Substitutions in a minibinder directed at Eubacterium sporulation protein YqfC

Target sequence, sporulation protein YqfC: MFNVDNEYDIPRDVINNECLCQITGRREVIVENYKRIKNISEEEIEVICKKYNIRVMGEKLIISYYNSDTMVIGGCVNEVLFC

Starting binder sequence, 94 residues: SLSEEELEKVIEMIEDAVVIMEFAAKKLGISEKKAEKIIKDVEKVFLENIEKFYELKKKFENSFNEAIRLAKSSKEEAELLLEKIKNFAKEVAQ

In silico complex, binder last:
């Protein structure tokens, strides 16, 4: 009887130390294990990871999926920086 | 009740959700003034009921993503997004 919860069977030690970043062409960036949102606009979305930030720059950016540790960014992606 | 660390995390989640809601509403053509008022009301309810929000955060995230999915194509759907989030906030507040 629990219905919270255990979608997080992924090893937490690995994920908590790094963000995972999947780039599909120039159309989609999926960021996992981020901690906070630092900046969000049509031209730039920056999230805070444990040891660095990930900054996605582009044009007409959208967020097509969000939860507390995963964000899917769409639109036209020009640059992804680890900073 | 929540520890100090858990409380801080939940506040951060609410703030991030507000930022994402504002961005989504702007992208979908809802007037900034209308969206801001609704989102401020939602934020206040979540902050006043923060322990219930923490217990229901997964449900909030699922509802938010479904509303975004429905709202991808039109202004009318973006207004449905805001209404779904407002209705979820009311459920949290009871």
């Amino acid at each position: 009887m629990f219905n919270v919860d255990n979608e997080y069977d992924i090893p937490r030690d690995v994920i908590n130390n790094e963000c995972l970043c999947q780039i599909t062409g120039r159309r989609e960036v999926i960021v996992e294990n981020y901690k906070r949102i630092k900046n969000i606009s049509e031209e730039e979305i920056e999230v805070i990871c444990k040891k660095y930030n990930i900054r996605v720059m582009g044009e007409k950016l959208i967020i097509s999926y969000y939860n507390s540790d995963t964000m899917v960014i769409g639109g036209c992606v020009n640059e992804v920086l680890f900073c | 009740s929540l520890s100090e660390e858990e409380l801080e995390k939940v506040i951060e989640m609410i703030e991030d959700a507000v930022v994402i809601m504002e961005f989504a509403a702007k992208k979908l053509g809802i007037s900034e003034k209308k969206a801001e008022k609704i989102i401020k009301d939602v934020e206040k309810v979540f902050l006043e009921n923060i322990e219930k929000f923490y217990e229901l955060k997964k449900k909030f995230e699922n509802s938010f993503n479904e509303a975004i999915r429905l709202a991808k194509s039109s202004k009318e759907e973006a207004e449905l997004l805001l209404e779904k989030i407002k209705n979820f906030a009311k459920e949290v507040a009871q």

The site comprised two largely β-strand stretches of the target, Y34 to E42 and L61 to D69. In the starting design, binder helix 1 placed E12, E15 and D16 near target R36, laid V19, I20 and F23 over a hydrophobic patch around target I37, I40 and I63, and paired K27 with target E42. Binder helix 3 presented E61, F64, N65 and I68 to the target segment from S64 to S68.

All structures and effects on binding described here were computed, not measured in a laboratory. Each design was made from, and compared with, the best design up to that point, termed the incumbent.

The model indicated that D16E greatly weakened the interface with the target. Binder D16, in helix 1, had lain against target R36 and I37 and formed a salt bridge with R36, whereas the variant could not be placed reliably. Glutamate keeps the charge and adds a methylene group, which suggested that side-chain length mattered here.

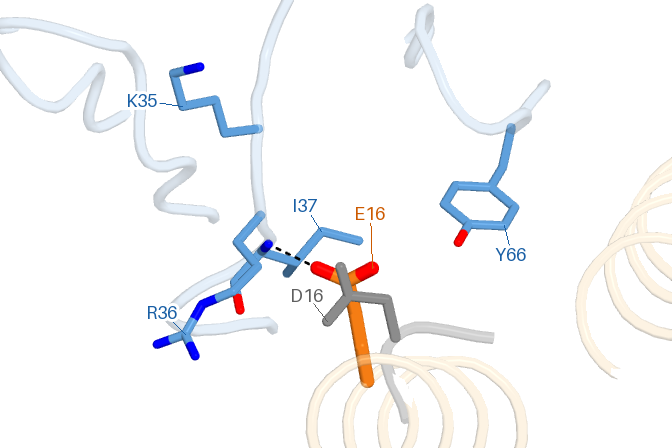
Binder D16E beside target K35, R36, I37 and Y66, with the old side chain in gray, the new one in orange and target residues in blue. Each close-up shows one of several predicted models, with close polar atoms joined by dashes; some don't hold up in repeat predictions, and the text doesn't count them.

The predicted interaction between the target and the F23V variant suffered severely. The ring of binder F23, in helix 1, had spanned target I40 to E42 and L61 to I63, touching both stretches of the site. No dependable binding mode emerged with valine, which is hydrophobic but was probably too small to cover that surface.

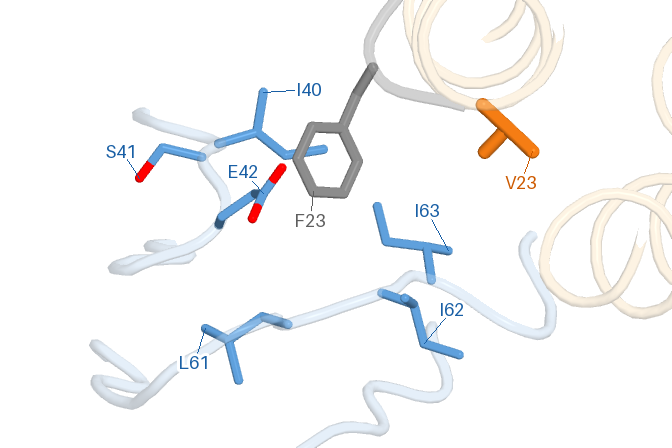
F23V laid onto the earlier design's pose, with target I40 to E42 and L61 to I63.

In our computational screen, D16R was predicted to weaken binding. The substitution replaced the binder aspartate that had paired with target R36 with a long, positively charged side chain, and the binder's placement became uncertain. Repulsion may have contributed, but charge alone could not explain this position, since glutamate had fared worse still.

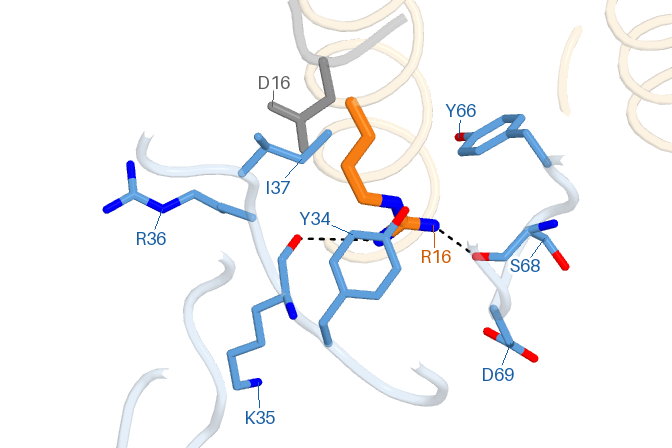
D16R with target Y34 to I37, Y66, S68 and D69.

Introducing N65Q into the binder decreased its predicted affinity for the target. Binder N65, in helix 3, had contacted target Y65 and Y66 and hydrogen-bonded to the Y66 backbone; the variant gave no trustworthy complex. Backbone hydrogen bonds demand precise geometry, and the longer glutamine presumably carried its amide out of register.

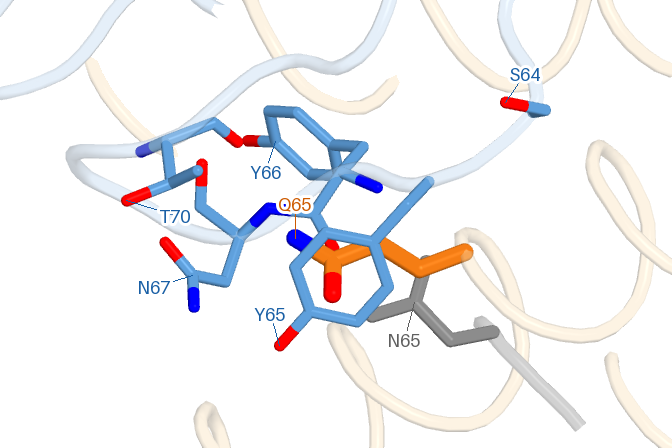
N65Q superimposed on the earlier design's pose, with target S64 to N67 and T70.

Following N65L, with the incumbent as reference, the computed affinity decreased sharply. Leucine is close to asparagine in size, but its side chain cannot hydrogen-bond to the backbone of target Y66, and the model found no convincing arrangement. Together with the glutamine result, this implied a need for both the polar group and the correct reach.

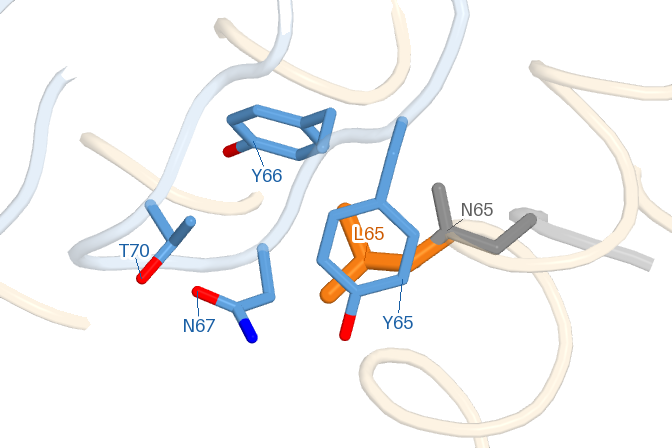
N65L laid onto the earlier design's pose, with target Y65, Y66, N67 and T70.

The next design carried F23K. Relative to the incumbent, its modelled affinity was greatly lowered, and its position on the target was unresolved. Lysine put a flexible, charged chain where the ring had met target I40, L61, I62 and I63, surroundings that would probably compensate poorly for stripping water from an amine.

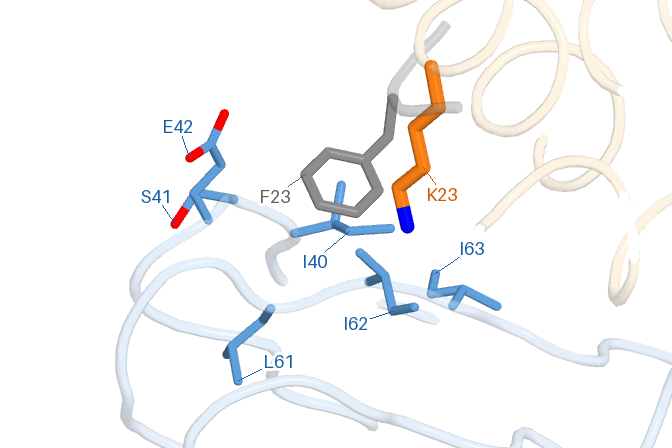
F23K overlaid on the earlier design's pose, with target I40 to E42 and L61 to I63.

According to the model, F23T weakened the interface substantially. No reliable complex remained to compare with the broad contact made by binder F23. Threonine is small and β-branched like valine, as well as polar, and the replacements at this position together pointed to a need for a large nonpolar side chain.

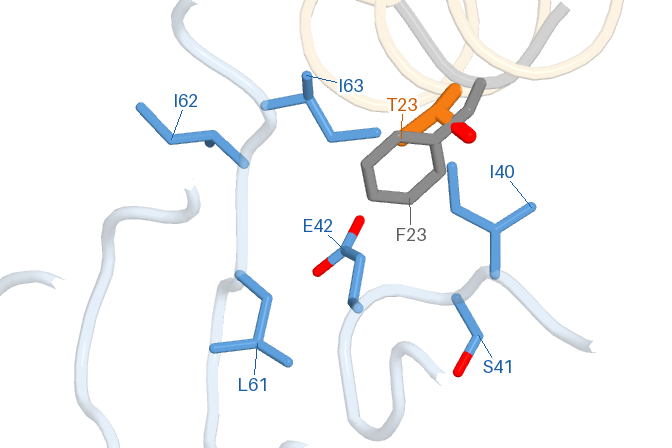
F23T laid onto the earlier design's pose, with target I40 to E42 and L61 to I63.

The computed interaction between the target and the E12Q variant was essentially unaffected, and the incumbent was retained. Binder E12, in helix 1, had touched target R36 and formed a salt bridge with it. Glutamine preserved the contact without the charge, suggesting that this salt bridge contributed little.

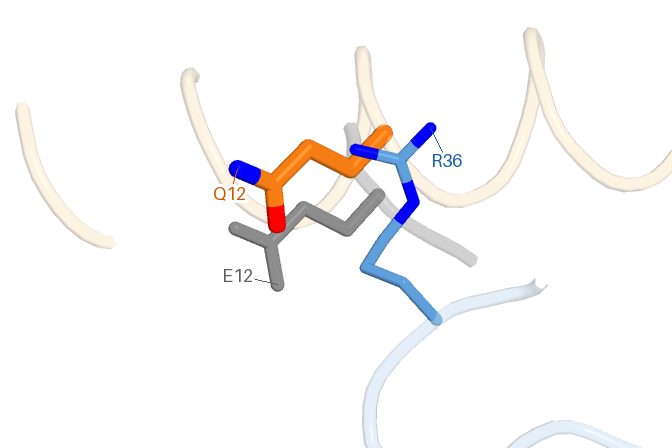
E12Q beside target R36.

In the screen, E12N was predicted to strengthen binding greatly, and this design became the incumbent. Binder N12 still touched target R36, although the salt bridges to R36 from binder positions 12, 15 and 16 were lost, as was the contact between binder F23 and target I63. Binder D16 now met target Y66 and hydrogen-bonded to it. Since removing the charge with glutamine had changed little, the shorter side chain probably mattered, perhaps by letting helix 1 settle differently.

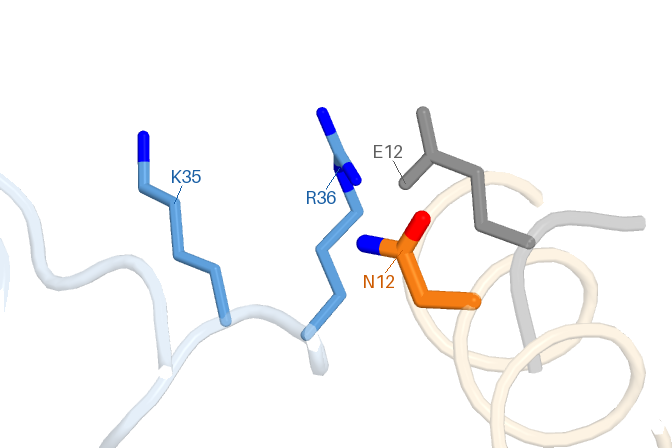
E12N beside target K35 and R36.

Introducing D16Y into the binder markedly decreased its expected affinity. In the incumbent, binder D16 had sat among target R36, I37 and Y66, hydrogen-bonding to the I37 backbone and to Y66. The tyrosine variant had no well-defined placement. Like glutamate and arginine, tyrosine is larger than aspartate and probably could not fit this compact polar arrangement.

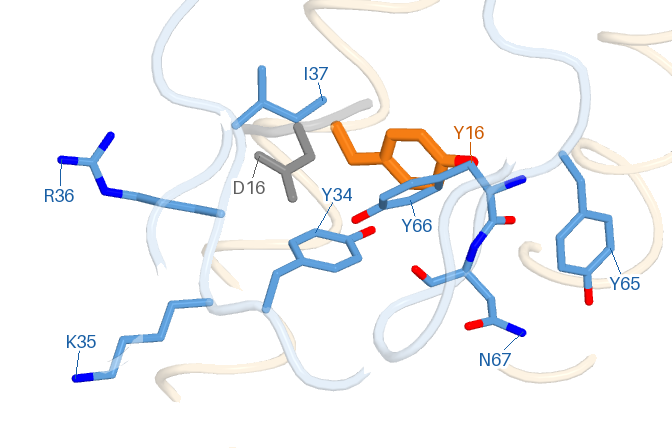
D16Y superimposed on the earlier design's pose, with target Y34 to I37 and Y65 to N67.

Predicted affinity increased following V19L, making E12N+V19L the incumbent. In helix 1, binder V19 had rested on target I40, whereas leucine reached target I37 instead. Binder N12 gained a hydrogen bond to the backbone of target K35, while binder N65 lost its close packing with target Y66. The longer hydrophobic side chain may have fitted this edge of the patch better.

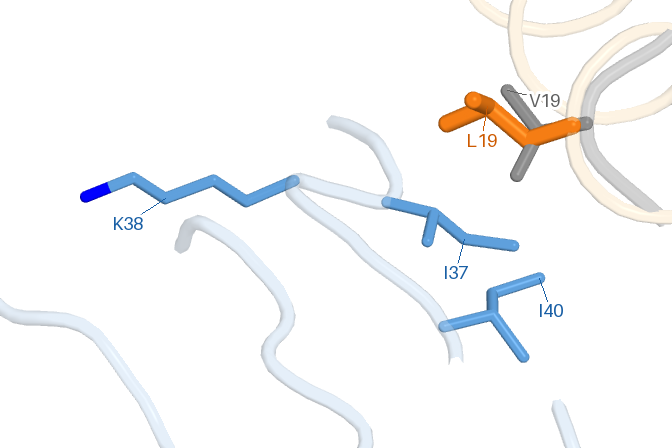
V19L with target I37, K38 and I40.

For K9F, the modelled affinity was lowered far below that of the incumbent. Binder K9, in helix 1, had contacted target S68 and formed a salt bridge with target D69, but phenylalanine found no lasting partner. The hydrogen bonds from binder N12 to target K35 and from binder D16 to target Y66 disappeared, while binder E15 and D16 again paired with target R36. The lysine may therefore have helped hold the helix in its more favorable position.

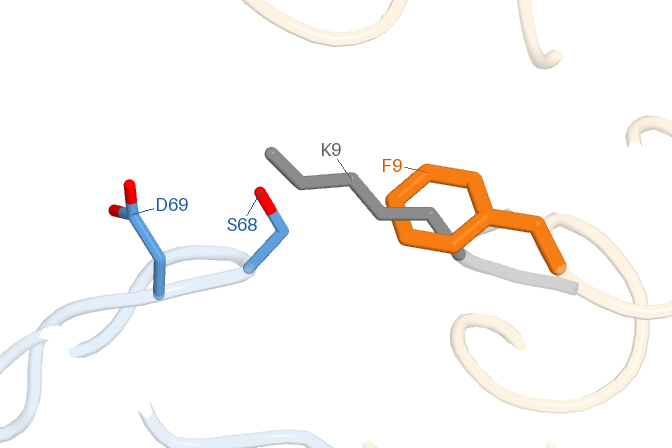
K9F beside target S68 and D69.

The model indicated that E77R strengthened the interface, and E12N+V19L+E77R became the incumbent. Binder E77, in helix 4, had made no consistent contact, whereas arginine lay against target I62, plausibly because of its longer reach. Binder E15 and L19 gained contacts with target R36 and K38, respectively, and binder K27 formed a salt bridge with target E42. Binder I20 lost touch with target I37, I63 and Y66, so the benefit may have reflected this wider adjustment as well as the new contact.

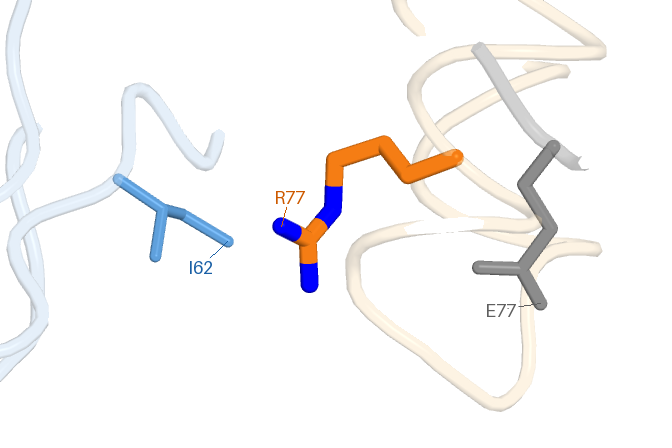
E77R beside target I62, with the old binder laid onto the new pose.

The predicted interaction between the target and the F64D variant suffered heavily. Binder F64, in helix 3, had nestled against target I63 and Y66, while aspartate maintained no contact. The binder shifted, restoring the contacts of its I20 but separating its K9 from target S68 and D69 and its E15 from target R36. A small, charged group was probably ill suited to this hydrophobic surface.

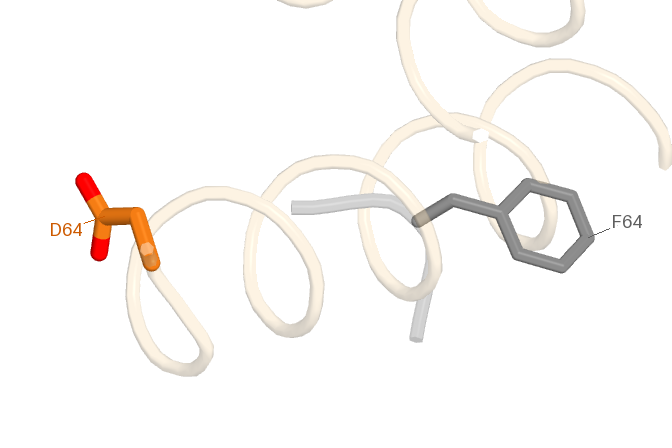
F64D with the old binder laid onto the new pose and no target residue near enough to be drawn.

In our screen, L19E was predicted to weaken binding greatly. Binder L19 had contacted target I37 and K38, and the glutamate variant could not be positioned with confidence. Although the nearby lysine might seem to invite an acidic partner, nonpolar contact appeared to matter more here.

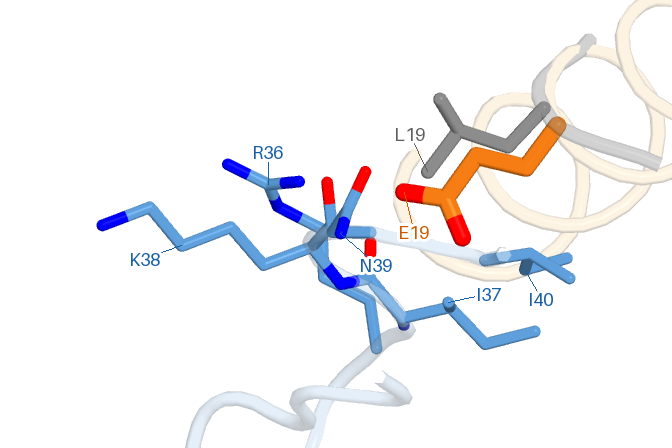
L19E overlaid on the earlier design's pose, with target R36 to I40.

Introducing F64L into the binder left its computed affinity about unchanged, and the incumbent stood. Leucine retained the contact with target Y66 but not that with target I63. Set beside the aspartate result, this suggested that binder position 64 needed hydrophobic character more than an aromatic ring.

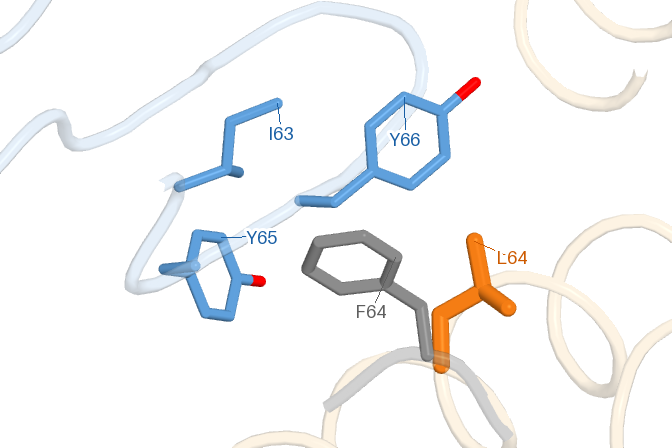
F64L with target I63, Y65 and Y66.

Following E61L, the expected affinity fell steeply relative to the incumbent. Binder E61, in helix 3, had touched target Y66 and N67 and hydrogen-bonded to both the backbone and side chain of target S68. Leucine kept the packing but could not form those bonds, which likely explained the decline. As with F64D, binder K9 and E15 lost target contacts while binder I20 regained its own.

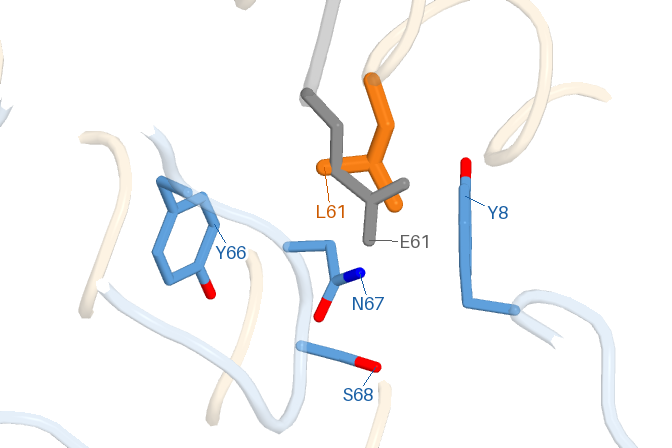
E61L with target Y8, Y66, N67 and S68.

The next design carried I20W, and its predicted affinity was lowered relative to the incumbent. Binder I20, in helix 1, had only grazed target I40, whereas tryptophan engaged target I37, I40 and I63. However, binder F60 and E61 lost contact with target Y66, and binder F64 with target I63. The bulky ring may have gained its contacts at the expense of helix 3.

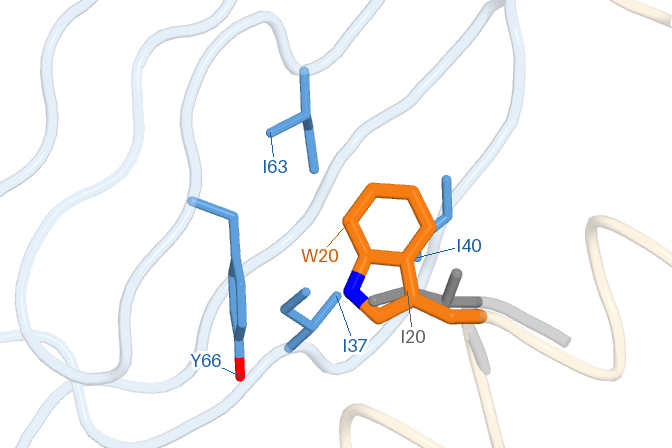
I20W with target I37, I40, I63 and Y66.

The best design of the series was E12N+V19L+E77R, which ranked far above the starting design and had a confidently predicted interface.

Final binder sequence: SLSEEELEKVINMIEDAVLIMEFAAKKLGISEKKAEKIIKDVEKVFLENIEKFYELKKKFENSFNEAIRLAKSSKERAELLLEKIKNFAKEVAQ

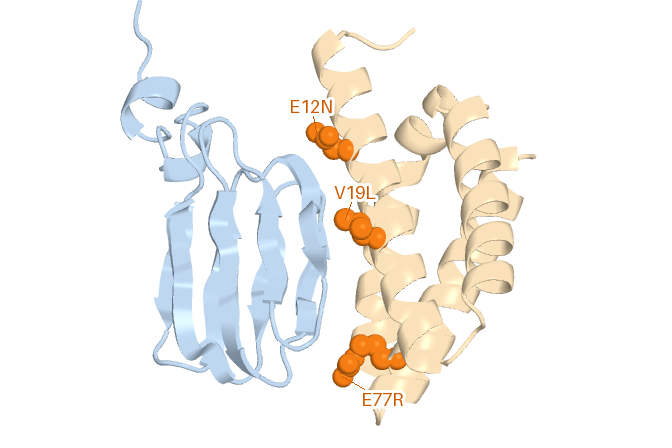
The whole final complex, with the target in pale blue, the binder in pale orange and the side chains of E12N+V19L+E77R as orange spheres.

Overall, the predictions favored a binder with a hydrophobic center and closely fitted polar contacts, carried mainly by helices 1 and 3. The nonpolar preferences were phenylalanine at binder position 23 near target I40, leucine at 19 against target I37 and K38, and phenylalanine or leucine at 64 against target Y66. Short polar side chains were favored for reaching the target backbone, with binder N12, D16 and N65 bonding to target K35, I37 and Y66, respectively. Binder E61 and K9 suited the target loop at S68 and D69, and binder R77 extended the interface to target I62.

The predictions disfavored larger side chains at binder positions 16 and 65, small or charged ones at 23, acidic ones at 19 and 64, and tryptophan at 20. They also argued against hydrophobic replacements for binder K9, E61 and N65, and appeared to reward well-placed hydrogen bonds more than salt bridges to target R36.